Engineer: The target is a bacterial acylphosphatase: MVENIKTYKVLLSGRVQGVGFRYFAESVAGKYSVKGYVKNTPVGKVEILCQGEEEEVVAFMDEVRKGPAFSVITGMVNQEVLDNKIYNSFEIKY

The starting binder is a nanobody: QVQLVESGGGLVQAGGSLRLSCAASGFTVSNNNMYWYRQAPGKEREWVAAIYWDGDSTRYADSVKGRFTISRDNAKNTVYLQMNSLKPEDTAVYYCNVRIRIGAYDYEKYWGQGTQVTVSA

Folding the sequences together gives this model.
Amino acid sequence: MVENIKTYKVLLSGRVQGVGFRYFAESVAGKYSVKGYVKNTPVGKVEILCQGEEEEVVAFMDEVRKGPAFSVITGMVNQEVLDNKIYNSFEIKY
Amino acid sequence: QVQLVESGGGLVQAGGSLRLSCAASGFTVSNNNMYWYRQAPGKEREWVAAIYWDGDSTRYADSVKGRFTISRDNAKNTVYLQMNSLKPEDTAVYYCNVRIRIGAYDYEKYWGQGTQVTVSA
């Protein structure tokens, strides 16, 4: 098996909204060929869904943990998603 | 048109070194993510190393960290895998792989034919 597609939902806490996080996440997604979405949550967090080859998804999550220049990440929760939805792009949601 | 040709494999004693080459044609290695995989007899093909199109990022499987180095020479359109401190467990066919963008979010994968590395005790 050469393909090992994984999907993770990532929830980021801290100073993560209003700091350019969605554009940062989109840039990192392009680098690692990762699909899914990023959005702000009503409770002040950032939610990311990332889907791709396992080695790329791991790389994506590691880099996202750094955050953009004005962010402060106080928590990051990752959970594998087992549903069958296939993403064709990486979308910034509002 | 996309071709990847691996070379540099062979028989080496444990503790030795080999440098694999992946000569690419039909695309530019500096514009694409490039990968090494390997497949031992009776096992699934496994990822070994990656070098990313931004030119400054590399990643490695835990089993090879500190021993293997992926690099590229853009003038020769070639990717390398320097393998040091080789172990019998490294015995496998090594494959070069590229993921070429064909749309905003679409990629095609291309594989070389592989080069055999055999590490004797």

How does it sit?

Analyst: It covers parts of two target helices and the nearby loops. With each chain numbered sequentially, binder Y35, Y37, W47, R59, R99 and K109 meet an acidic stretch that includes target E53, E55, E56 and D62. The binder's CDR2 lies against target K31 and Y32, while Y105 in CDR3 rests on target K35, S89 and F90. All structures and effects on binding here are computed, not measured.

Engineer: What consequence does Y52P have for binding?

Analyst: Predicted binding becomes weaker. Binder Y52, in CDR2, packs against target Y32, and with proline the variant has no reliable pose. Proline removes the aromatic ring and constrains the backbone, either of which could matter.

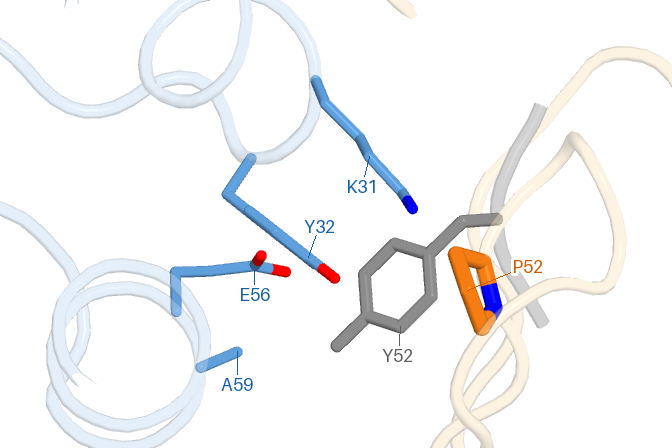
Y52P near target K31, Y32, E56 and A59, with the old side chain gray, the new one orange and target residues blue. Each close-up shows one of several predicted models, with close polar atoms joined by dashes; only those that persist from model to model count as bonds in the text.

Engineer: Does Y52I/R101Y compromise binding relative to the baseline?

Analyst: Yes, severely, in the prediction. The substitutions replace the ring against target Y32 and the CDR3 arginine that hydrogen-bonds to the backbone of target G30. No dependable pose emerges, and their effects cannot be separated.

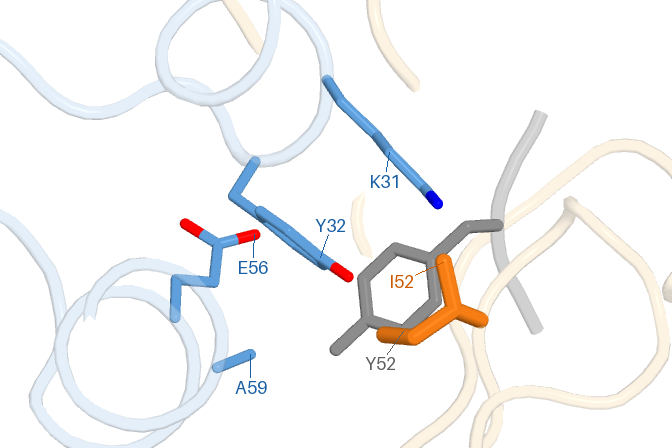
Y52I with target K31, Y32, E56 and A59.

Engineer: Claim: R59H/R101F is a better binder than the baseline. Agree or disagree?

Analyst: Disagree; it is predicted to bind worse. Binder R59, in CDR2, packs on target A59 and forms a salt bridge with D62. Histidine is shorter and mostly neutral, while phenylalanine at 101 cannot donate a side-chain hydrogen bond to target G30. Either may contribute, but the variant's placement is uncertain.

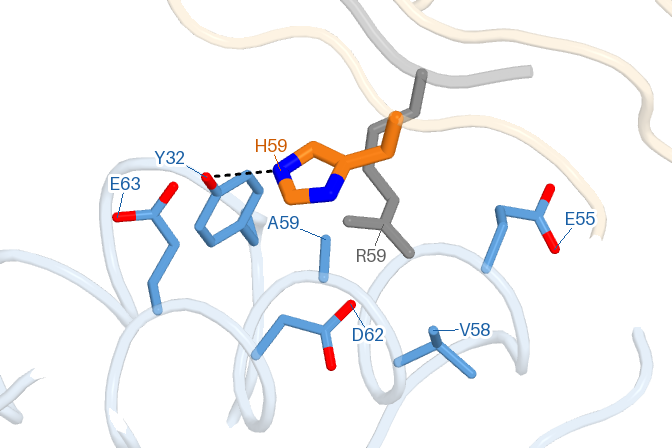
R59H with target residues including V58, A59 and D62.

Engineer: Tell me whether N33E/S57V affects binding.

Analyst: It seems to: modelled binding weakens sharply, with no trustworthy pose. Binder N33, in CDR1, hydrogen-bonds to the backbone of target K31, which S57 in CDR2 only grazes. A new negative charge near target E56 may be unfavorable, though this trial cannot clear the valine.

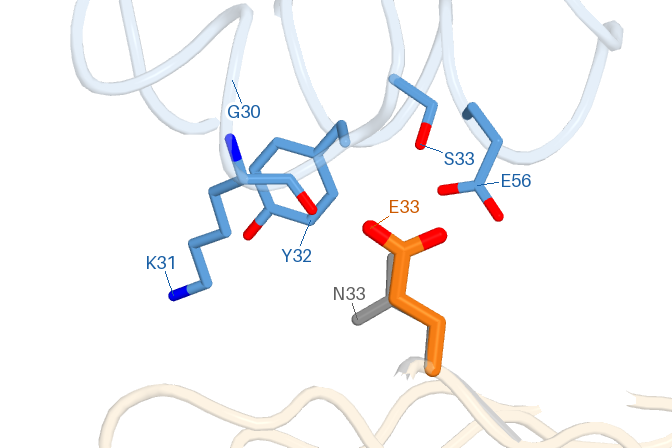
N33E laid onto the earlier design's pose, near target K31, Y32 and E56.

Engineer: What happens to affinity when Y52K/Y105T is introduced?

Analyst: Predicted affinity falls steeply. Two binder rings go at once, one against target Y32 and one against target K35, S89 and F90. Neither replacement offers a broad, flat face, which may be why no convincing pose remains.

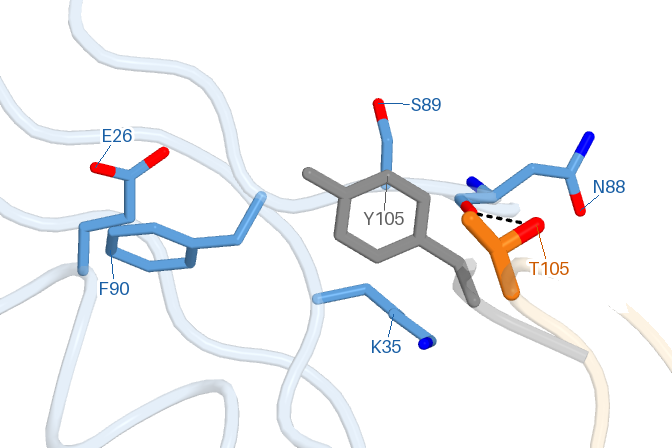
Y105T with target E26, K35, N88, S89 and F90.

Engineer: What does Y35D/K109P do to binding?

Analyst: Computed binding becomes much weaker, and the pose is unresolved. Binder Y35, in CDR1, packs against and hydrogen-bonds to target E56; aspartate would put acid beside acid. Proline removes the charge with which K109, in CDR3, pairs with target E3 and E53. Both are plausible causes.

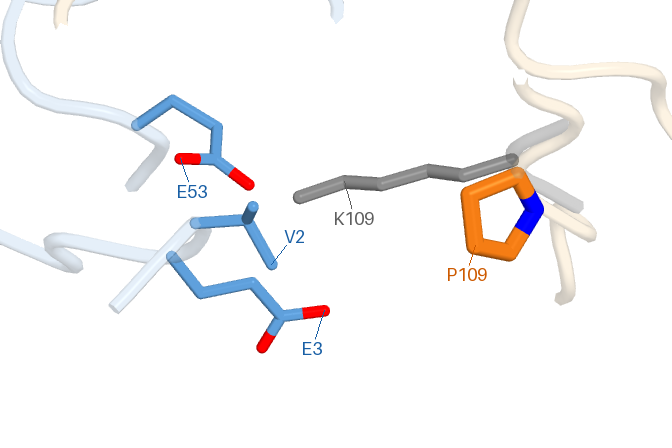
K109P laid onto the earlier design's pose, near target V2, E3 and E53.

Engineer: Does D56G/A104R compromise binding?

Analyst: No, it is a predicted improvement and becomes the baseline. Neither original residue has a lasting target contact, nor does the new glycine in CDR2. R104, in CDR3, now forms a salt bridge with target E26 and packs on G30, while binder Y105 gains contact with target A29. Arginine's reach and charge offer an explanation, but its share is not isolated.

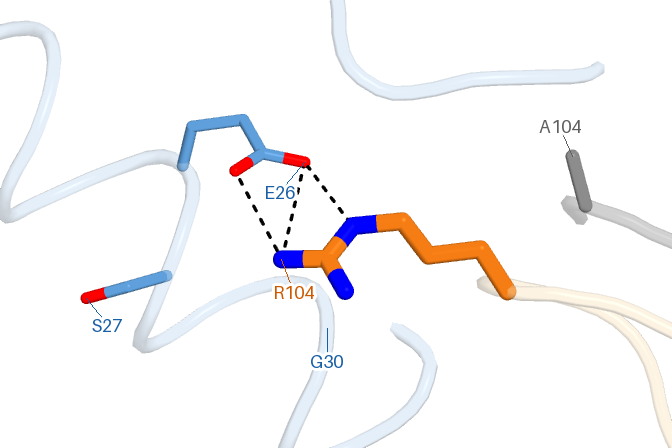
A104R with target E26, S27 and G30.

Engineer: Claim: Y107N binds better than the baseline. Agree or disagree?

Analyst: Disagree; the predictions are about equal, so tyrosine stays. In this baseline, CDR3's Y107 packs on target S33 and E53 and hydrogen-bonds to E53. Asparagine makes just a hydrogen bond to S33, and packing is also lost between binder Y35 and target E56, and binder R104 and target G30. The contacts don't explain why this costs so little.

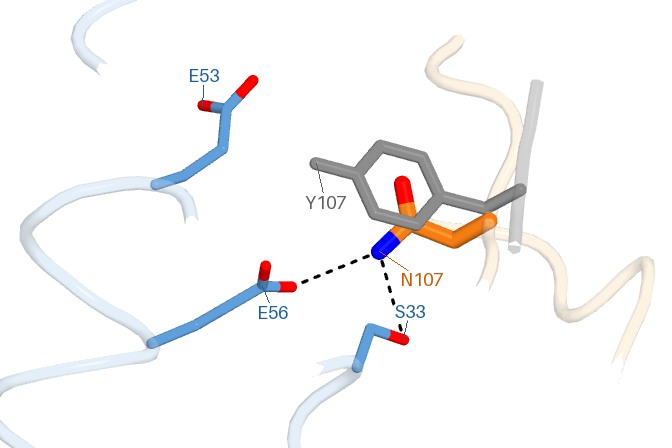
Y107N with target S33, E53 and E56.

Engineer: Tell me whether R99K/R101K affects binding.

Analyst: It seems to: modelled binding improves, and both CDR3 lysines are carried forward. K99 keeps the salt bridges to target E53, E55 and E56, though not arginine's packing on E53. R101 only brushes target G30 in the baseline, whereas K101 hydrogen-bonds to its backbone and to target S33. Binder N33 loses its bond to target K31. Lysine may fit better while preserving the charge, but neither substitution is tested alone.

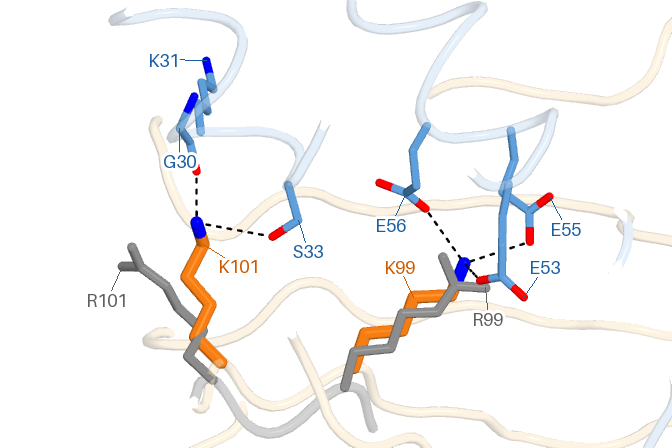
R99K/R101K with target G30, K31, S33, E53, E55 and E56.

Engineer: What happens to affinity with Y105G/D106E?

Analyst: Expected affinity drops greatly, with no reliable pose. Binder Y105 now packs on target A29, G30, K35, S89 and F90, and hydrogen-bonds to E26 and the F90 backbone. Glycine has no side chain to cover that patch. Glutamate keeps the charge that binder D106 pairs with target K35 but lengthens its reach; its own effect is unknown.

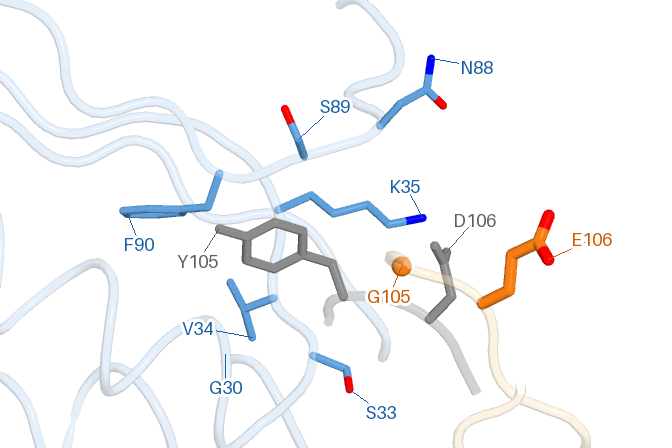
Y105G/D106E laid onto the earlier design's pose, near target K35, S89 and F90.

Engineer: What consequence does K109T have?

Analyst: Predicted binding becomes far weaker. Binder K109 packs on target E53 and forms a salt bridge with it, while threonine keeps no stable target contact. A long, positive side chain appears important here.

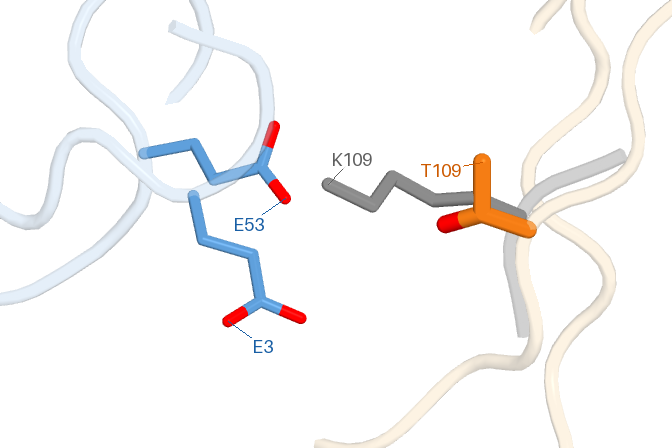
K109T with target E3 and E53.

Engineer: Does D54W compromise binding relative to the baseline?

Analyst: No, computed binding improves, and W54 joins the baseline. Binder D54, in CDR2, packs on target K31 and forms a salt bridge with it. Tryptophan gives up the bridge but packs on both K31 and Y32. Covering lysine's hydrocarbon stem and the neighboring ring seems worth more than that charge pair.

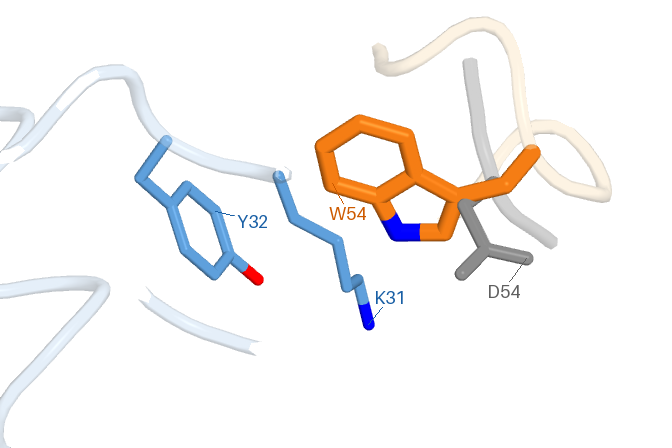
D54W with target K31 and Y32.

Engineer: Claim: Y107F/K109Q is a better binder. Agree or disagree?

Analyst: Disagree; it is predicted to bind much worse. Binder F107 keeps the packing on target S33 and E53 but loses the hydrogen bond. Q109 offers E53 a hydrogen bond in place of a salt bridge. New contacts from binder R45 and W111 to target M1 don't compensate. The earlier Y107N and K109T trials point toward the lost charge, without proving it.

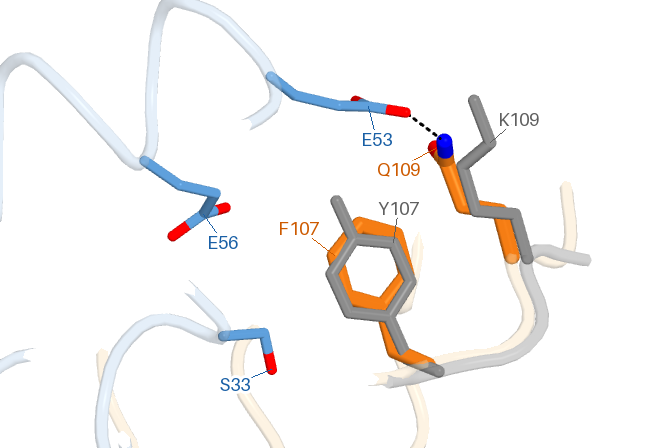
Y107F/K109Q with target S33, E53 and E56.

Engineer: Tell me whether Y105G alone affects binding.

Analyst: It seems to: modelled binding weakens drastically, and no credible pose is found. Binder D106 is intact, so removing the tyrosine is enough. Its ring probably anchors CDR3 between the target helix at A29 and the loops at K35 and F90, although glycine's flexibility could also hurt.

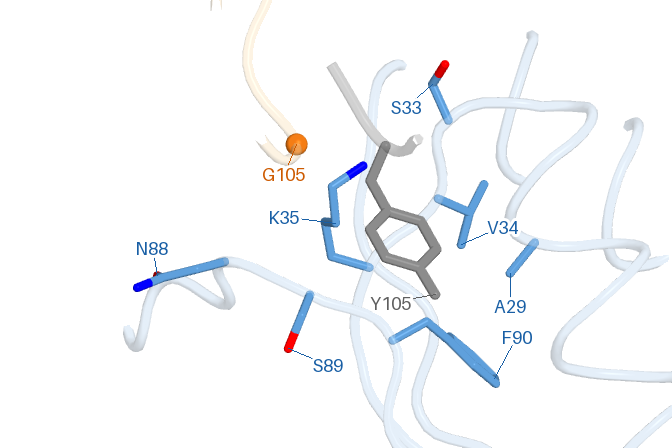
Y105G with target residues including A29, K35, S89 and F90.

Engineer: What happens to affinity when R59Y is introduced?

Analyst: Predicted affinity falls. Binder R59 packs on target V58 and A59 and pairs with D62. Tyrosine packs on A59 and D62 and hydrogen-bonds to D62, while binder Y35 gains contact with target E55. A neutral hydrogen bond seems a poor replacement for this salt bridge, consistent with the earlier histidine variant.

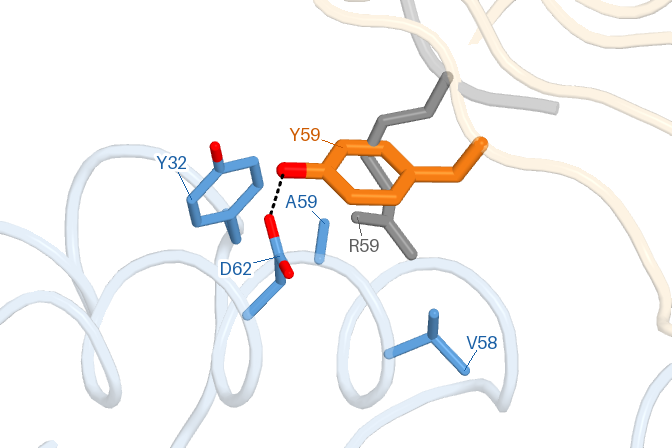
R59Y with target Y32, V58, A59 and D62.

Engineer: What consequence does Y35H/K101Q have?

Analyst: Computed binding becomes much weaker. Binder H35 keeps the hydrogen bond to target E56 but loses the packing. Q101 keeps both bonds, to target S33 and the G30 backbone, but has no charge. The smaller ring or the lost charge could be responsible; preserving hydrogen bonds is evidently not enough.

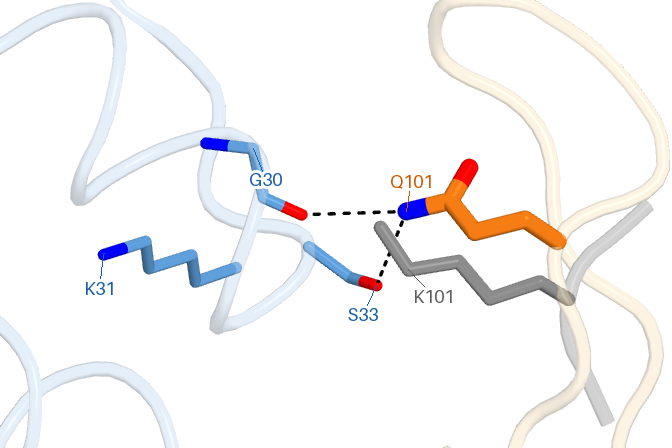
K101Q with target G30, K31 and S33.

Engineer: Which design is best overall?

Analyst: It carries D54W/D56G/R99K/R101K/A104R, has a confidently modelled interface and is predicted to bind far better than the start. Its sequence is: QVQLVESGGGLVQAGGSLRLSCAASGFTVSNNNMYWYRQAPGKEREWVAAIYWWGGSTRYADSVKGRFTISRDNAKNTVYLQMNSLKPEDTAVYYCNVKIKIGRYDYEKYWGQGTQVTVSA

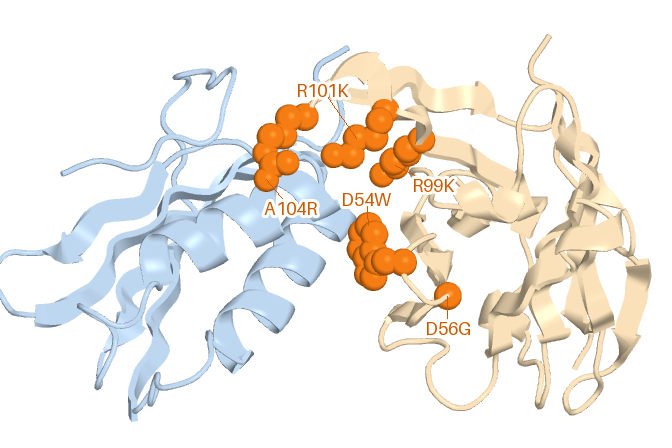
The whole final complex, with the target pale blue, the binder pale orange and side chains that differ from the start as orange spheres.

Engineer: What does this target want from a binder?

Analyst: The predictions favor long, positive side chains facing its acids: binder K109 at target E53, R59 at D62, K99 among E53, E55 and E56, and R104 at E26. Single substitutions support the first two; the others, like binder K101 beside target G30 and S33, rest on paired changes.

They also favor aromatic cover: binder Y105 across target A29, K35 and F90, W54 over K31 and Y32, Y52 against Y32, and probably Y35 against E56. Binder Y37 and W47 at target E55 go untested, while position 107 tolerates asparagine.

The predictions argue against removing the ring at binder 105, putting proline at 52, neutralizing 59 or 109 and, less certainly, adding acids near target E56. A hydrogen bond appears insufficient in place of the salt bridges to the target's acids, whereas at target K31 broader packing is favored over a charge pair.